Substitutions in a minibinder designed against CRE-CLEC-178

The target is the CRE-CLEC-178 protein of Rhabditida, or possibly one domain of it.

Target sequence: MWIPAENVCRSMGGHLASIKDESENLFVHKLRKKSNVWIGLNKLNDTFQVYKWSDGTEADYLNWDSSQPNEPEVDCAYMAFHQEQRGTWFDYGCREMLPQFFVCELPMP

Starting minibinder: RPPPLPPIIPLRDQRYEAIVRVGGKRLRLKVLDVEIEYEAPKTGEIKRRRIRLVVIVGEKDEDEQ

Predicted starting complex, target first:
Amino acid sequence: MWIPAENVCRSMGGHLASIKDESENLFVHKLRKKSNVWIGLNKLNDTFQVYKWSDGTEADYLNWDSSQPNEPEVDCAYMAFHQEQRGTWFDYGCREMLPQFFVCELPMP
Amino acid sequence: RPPPLPPIIPLRDQRYEAIVRVGGKRLRLKVLDVEIEYEAPKTGEIKRRRIRLVVIVGEKDEDEQ
Repeated sequence: MWIPAENVCRSMGGHLASIKDESENLFVHKLRKKSNVWIGLNKLNDTFQVYKWSDGTEADYLNWDSSQPNEPEVDCAYMAFHQEQRGTWFDYGCREMLPQFFVCELPMP
Repeated sequence: RPPPLPPIIPLRDQRYEAIVRVGGKRLRLKVLDVEIEYEAPKTGEIKRRRIRLVVIVGEKDEDEQ
């Protein structure tokens, strides 16, 4: 579930990852091997249905998969594994039990 | 024939288990902890990021065990 994952990241001093450019996206994609992962992109509790990162920053860089987002009733996102290995994103329900893996981003020491 | 752009280079790479307290529960985590440095493609700024790939592998209430 997305909310518990964000809370775990916060307990470690960070947030679910905010992906700001294609270099960062590629690294996260390669890091996770064959796992779908929650990322910080969400519109949870947003009156205007605007996606943002869980750290509060704007989502200027976007890497949605083709035809995504396509479920207006869901408010969270994950980075998908698939054979093309492009690390594209899908919208998804914030209370879904899968994916089990997630990526946190922490401040540098 | 110039060389390709430098890849993102992990400065540090550690795998470990951790315990965190969230919502009155103790959660056991498996963590891949990576520190990276790269040149931001739009600005040329050198960025450092600390990224953790995480999975929750255990959970207990804080009633102590």

All structures and binding effects described here are computed predictions, not experimental measurements.

The first trial applies V20→S + I51→T + V54→M to the starting binder, which serves as the reference until a variant improves on it. Binder V20 grazes target V8, S11 and M12, I51 rests on target F27, and V54 lies against target F102 while pairing with its backbone. The variant comes out far behind in the prediction, with no reliable bound arrangement. Placing hydroxyl groups against nonpolar surfaces is a plausible cause, although the longer methionine may also fit poorly.

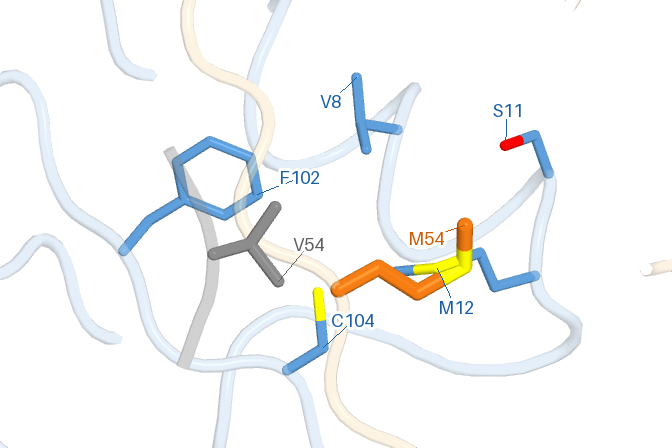
V54→M near target V8, S11, M12, F102 and C104, with the old side chain gray, the new one orange and target residues blue. Only one of the repeated predictions is pictured each time, with dashes for its possible hydrogen bonds; some don't hold up in repeat predictions, and the text doesn't count them.

In R21→Y + L32→E + P41→L, the binder gives up an arginine that skims target S11, a leucine that meets target L31 and a loop proline beside target D21. By the model, this design is much less likely to bind, and its position on the target is uncertain. One possible reason is that glutamate brings a charge, costly to remove from water, into a contact between two leucines.

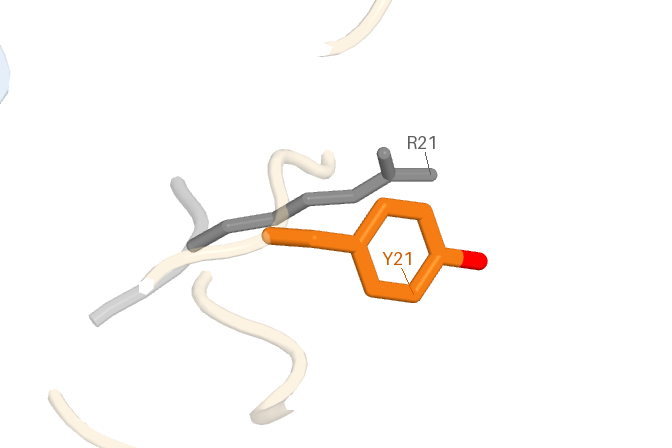
The binder substitution R21→Y, with no target residue near enough to be drawn.

The next trial is V22→G + R49→Y + R52→F. Binder V22 touches target N7 and V8, R49 forms salt bridges with target E24 and E105, and R52 lies across target M12 and L106 while bonding to the backbone of C104. Together the substitutions are expected to hurt severely, and no dependable complex emerges. Tyrosine cannot replace the charge that paired with the glutamates, and glycine may loosen the first strand, but the effects cannot be separated.

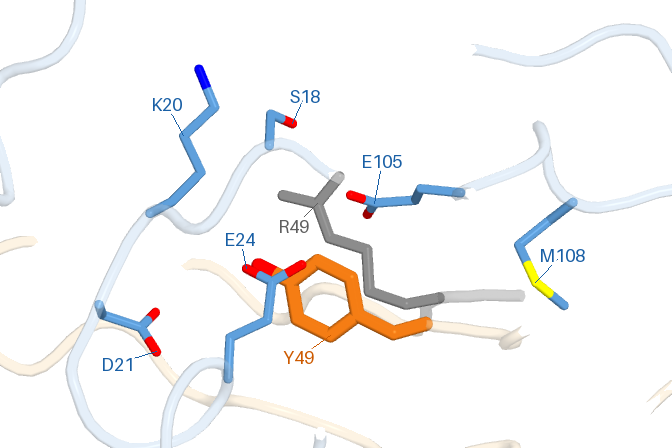
R49→Y among target S18, K20, D21, E24, E105 and M108.

Three binder leucines change in L27→K + L29→R + L53→I. Both L27 and L29 reach target V8, the former only lightly, while L53 nestles against target L31, R32 and F101. The prediction puts this variant far behind and cannot place it with confidence. Two positive side chains probably suit the nonpolar V8 badly, and isoleucine, branched nearer its backbone, may not fill the space that leucine does.

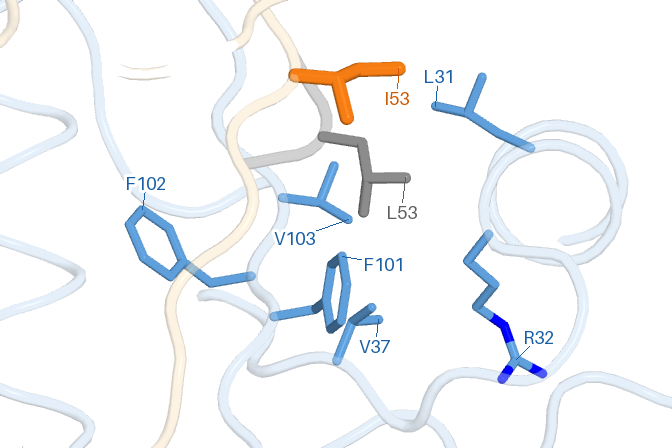
L53→I with target L31, R32, V37 and F101 to V103.

The combination A40→H + P41→H + R50→V alters two binder residues at target D21, which A40 only brushes, and an arginine that leans on target L106 and pairs with its backbone. The result is about level with the reference, which stays. Binder H40 finds no lasting partner, H41 meets target K20, and V50 retains the backbone bond. Elsewhere, binder Y38 loses its hydrogen bond to target D21 and R49 its salt bridge to target E24, perhaps offset by new contacts with target S23, E24 and E105.

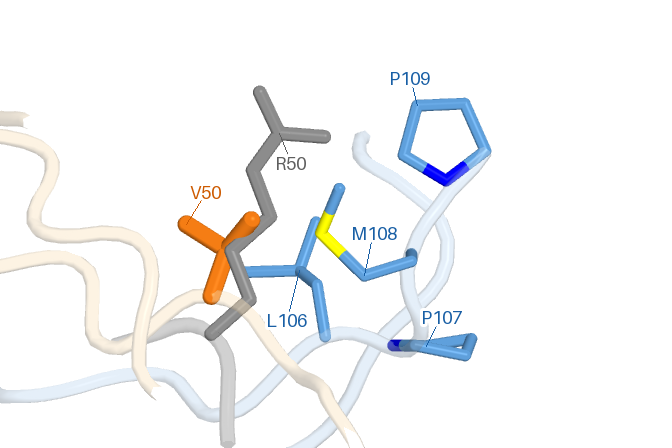
R50→V alongside target L106, P107, M108 and P109.

The single substitution R52→L replaces the binder arginine that spans target M12 and L106 and shares a backbone hydrogen bond with target C104. This design is more likely to bind, by the model, and becomes the reference. Leucine keeps all of those contacts. The likely explanation is that a compact hydrocarbon side chain covers this nonpolar patch without holding a charge beside it, and has less flexibility to lose.

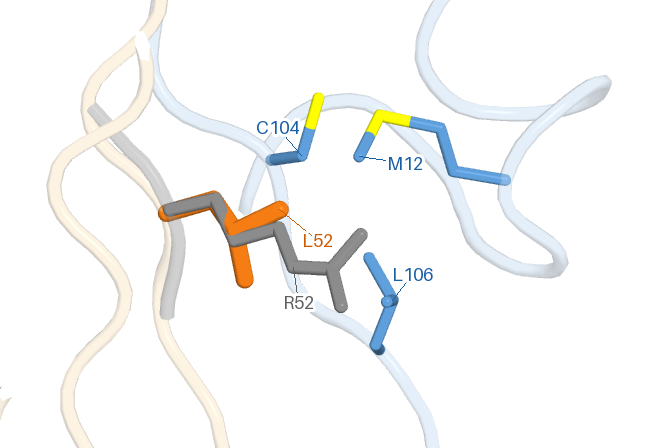
R52→L next to target M12, C104 and L106.

With I8→E + R49→K + L52→P, the changes fall on the binder's contact with target S23 and F27, its salt bridges to target E24 and E105, and its new leucine over target M12 and L106. The variant comes out far behind, lacking a credible predicted pose. Proline has no amide hydrogen and distorts strands, so it could disrupt the pairing with target C104. Glutamate beside an aromatic ring and the shorter reach of lysine may add to the cost.

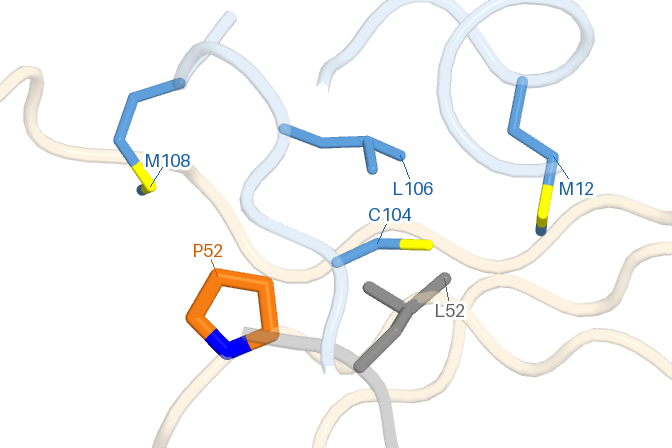
L52→P with target M12, C104, L106 and M108.

The trial Y16→K + L27→E + E39→D concerns binder residues that make only glancing contact with target M12, V8 and S23, respectively. It is expected to hurt greatly, and the model settles on no trustworthy complex. Such light contacts do not explain so large a loss. The new side chains might destabilize the binder's own strands.

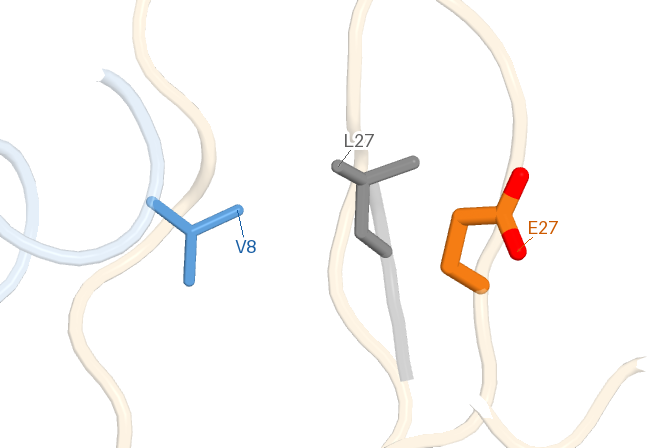
L27→E near target V8.

On its own, K47→R exchanges a binder lysine that just reaches target K20 and D21 for another positive residue. Predicted binding is essentially unchanged, and the substitution is not kept. Arginine does form a salt bridge with target D21. Water competes well for exposed charges, which may be why the added pair makes so little difference.

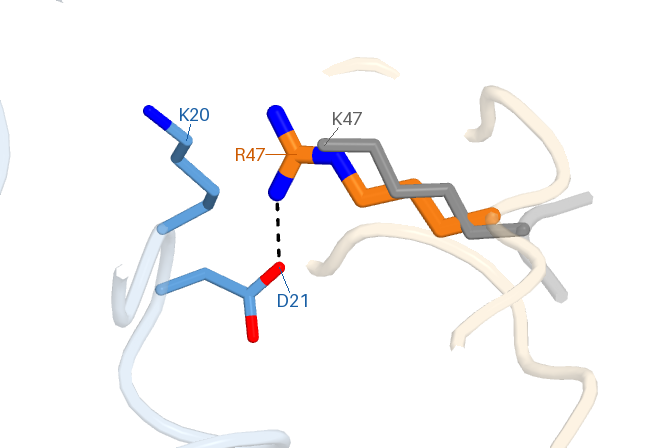
K47→R beside target K20 and D21.

In D13→G + V55→T + D61→P, only binder V55 starts with steady partners, target Q100 and F101. The model rates the variant less likely to bind. Threonine stays against target F101 and hydrogen-bonds to the backbone of Q100, and binder Y38 gains a bond to target E24. However, binder P10 and V34 lose the contacts they make in the reference with target F27 and L31. Polar gains may fail to repay that nonpolar loss, or glycine may weaken the first strand.

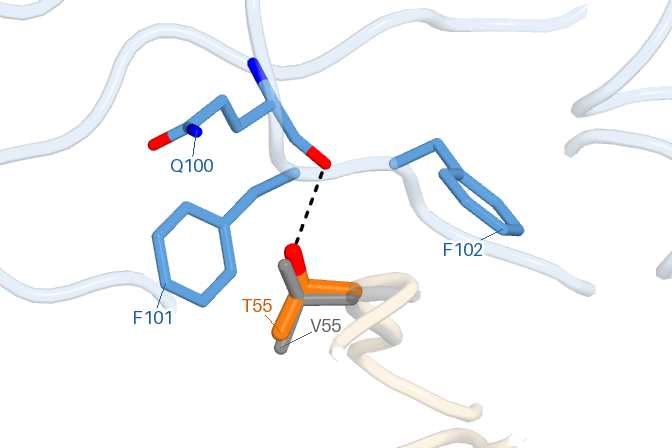
V55→T alongside target Q100, F101 and F102.

Next, R21→Q + L29→V + L52→Y replaces the binder arginine at the fringe of target S11, the leucine on target V8 and M12, and the leucine on target M12 and L106. This combination falls behind in the prediction. Binder Q21 makes a backbone hydrogen bond to target S11, Y52 keeps the leucine's contacts while also resting on target C104, and V31 reaches target M12. The shorter V29, though, scarcely meets target V8, and binder P10 leaves target F27. Thinner nonpolar coverage or the bulk of tyrosine could be responsible.

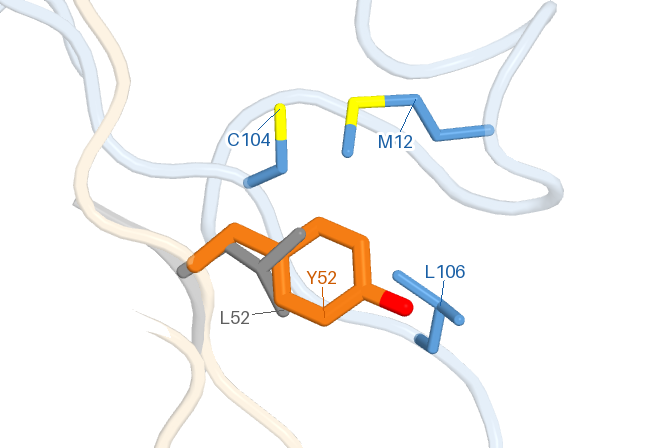
L52→Y next to target M12, C104 and L106.

The set R1→Q + P10→I + K47→R changes a binder terminus with no stable partner, a proline on target F27 and the lysine near target K20 and D21. It comes out ahead in the prediction, and all three substitutions join L52 in the new reference. Binder I10 lies on target F27 and R47 forms a salt bridge to target D21, although binder V34 loses touch with target L31. Since K47→R alone made little difference, isoleucine's better fit to a strand is an attractive explanation, but this trial does not isolate it.

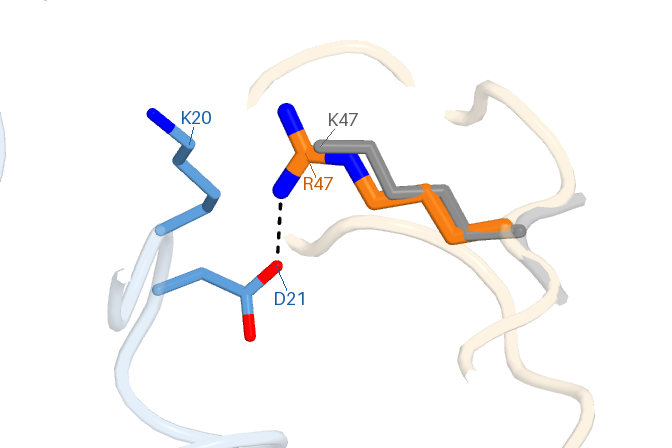
K47→R with target K20 and D21.

The substitutions E35→H + R49→Q + I51→Q follow. In the reference, binder E35 rests on target M108, I51 covers target F27 and V28, and R49 hydrogen-bonds to target S18 as well as pairing with E24 and E105. Binding becomes far less likely, by the model, and no convincing pose remains. Glutamine removes a complementary charge at one position and puts a polar amide on a nonpolar surface at the other, either of which could be costly.

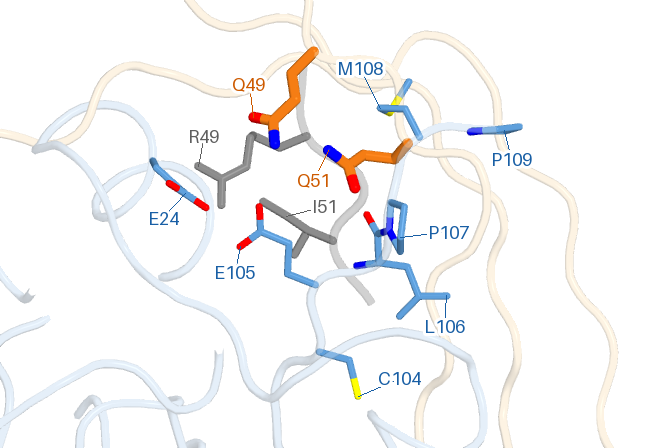
I51→Q and R49→Q with target E24 and C104 to P109.

In D13→Q + E35→I + V55→T, binder D13 has no consistent contact, E35 touches target M108, and V55 sits against target Q100 and F101. The prediction is roughly a tie, so the reference stands. Binder I35 extends to target P109 and T55 again bonds to the backbone of target Q100, while binder V20 slips off target V8. Threonine thus appears tolerable here, suggesting that the earlier loss with V55→T depended on its companions or background.

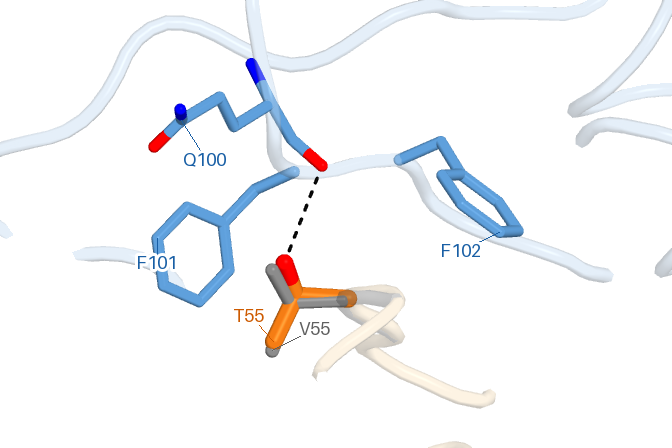
V55→T near target Q100, F101 and F102.

The lone substitution R48→V shortens a binder side chain that lies along target M108. It is expected to hurt badly, leaving the binder without a well-defined placement. Valine may be too short to reproduce the contact made by arginine's long stem, or the positive charge may matter near target E24 and E105. The contact with methionine alone hardly accounts for the size of the effect.

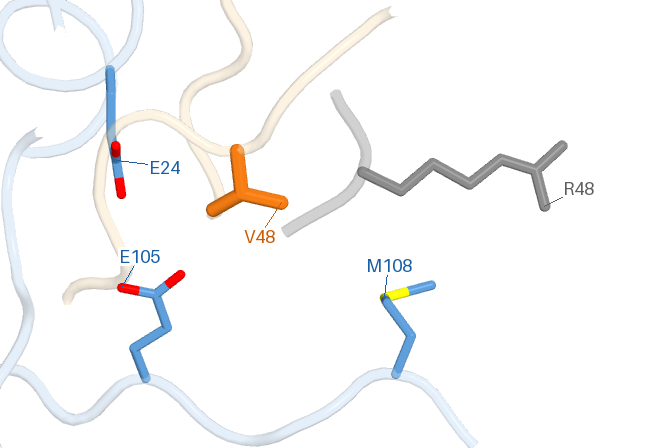
R48→V with target E24, E105 and M108.

The trial K30→R + E35→I + V57→I alters the binder glutamate on target M108 and two residues with no regular hold on the target. It is expected neither to help nor to hurt appreciably, and is not carried forward. Binder I35 again meets target M108 and P109, while R30 and I57 stay unengaged. Binder R49 approaches the like-charged target K20, which might cancel any benefit.

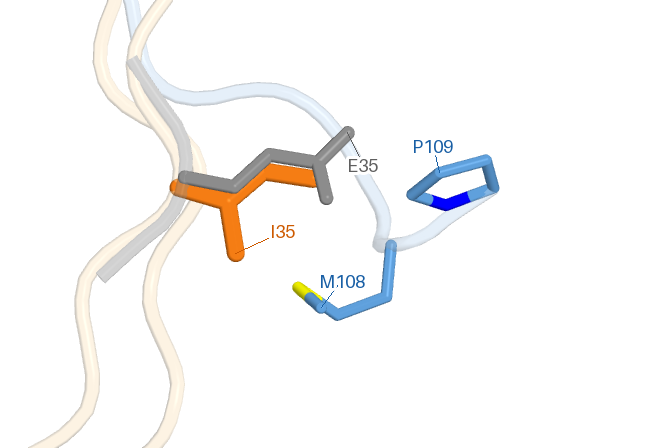
E35→I beside target M108 and P109.

The best design overall carries R1→Q + P10→I + K47→R + R52→L. It comes out far ahead of the starting binder in the prediction, with a confidently modelled interface.

Final sequence: QPPPLPPIIILRDQRYEAIVRVGGKRLRLKVLDVEIEYEAPKTGEIRRRRILLVVIVGEKDEDEQ

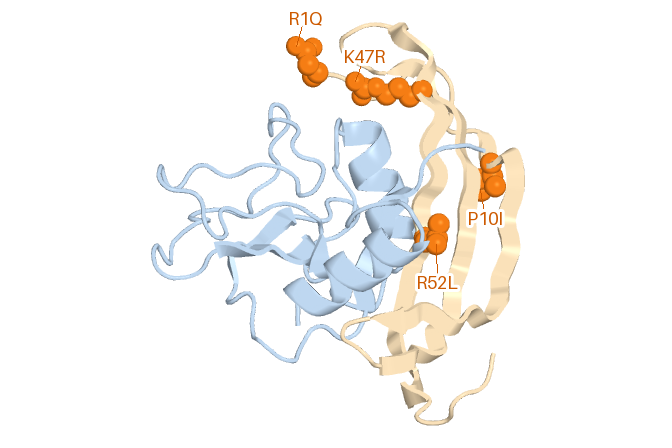
The whole final complex, with the target pale blue, the binder pale orange and side chains that differ from the start as orange spheres.

For this target, the predictions favor a binder strand whose positions 50, 52 and 54 pair with the backbone of target L106, C104 and F102, with nonpolar side chains around it. Leucine at binder position 52, over target M12 and L106, is the only gain traced to a single substitution. In the modelled complex, binder I8, I10, V34, I36 and I51 gather around target F27, binder L32 and L53 cover target L31, and binder V20, V22 and L29 cover target V8. Arginine is favored at binder position 48, beside target M108, and probably at 49, facing target E24 and E105, although that position changed only in combinations.

The predictions disfavor combinations that put charged or polar residues on the target's F27, L31 and V8 patches, or proline or glycine into the binder's strands. Binder positions 35, 40, 41, 47, 50 and 55 each accept some change, but an extra salt bridge or hydrogen bond at the margin is not by itself expected to improve binding.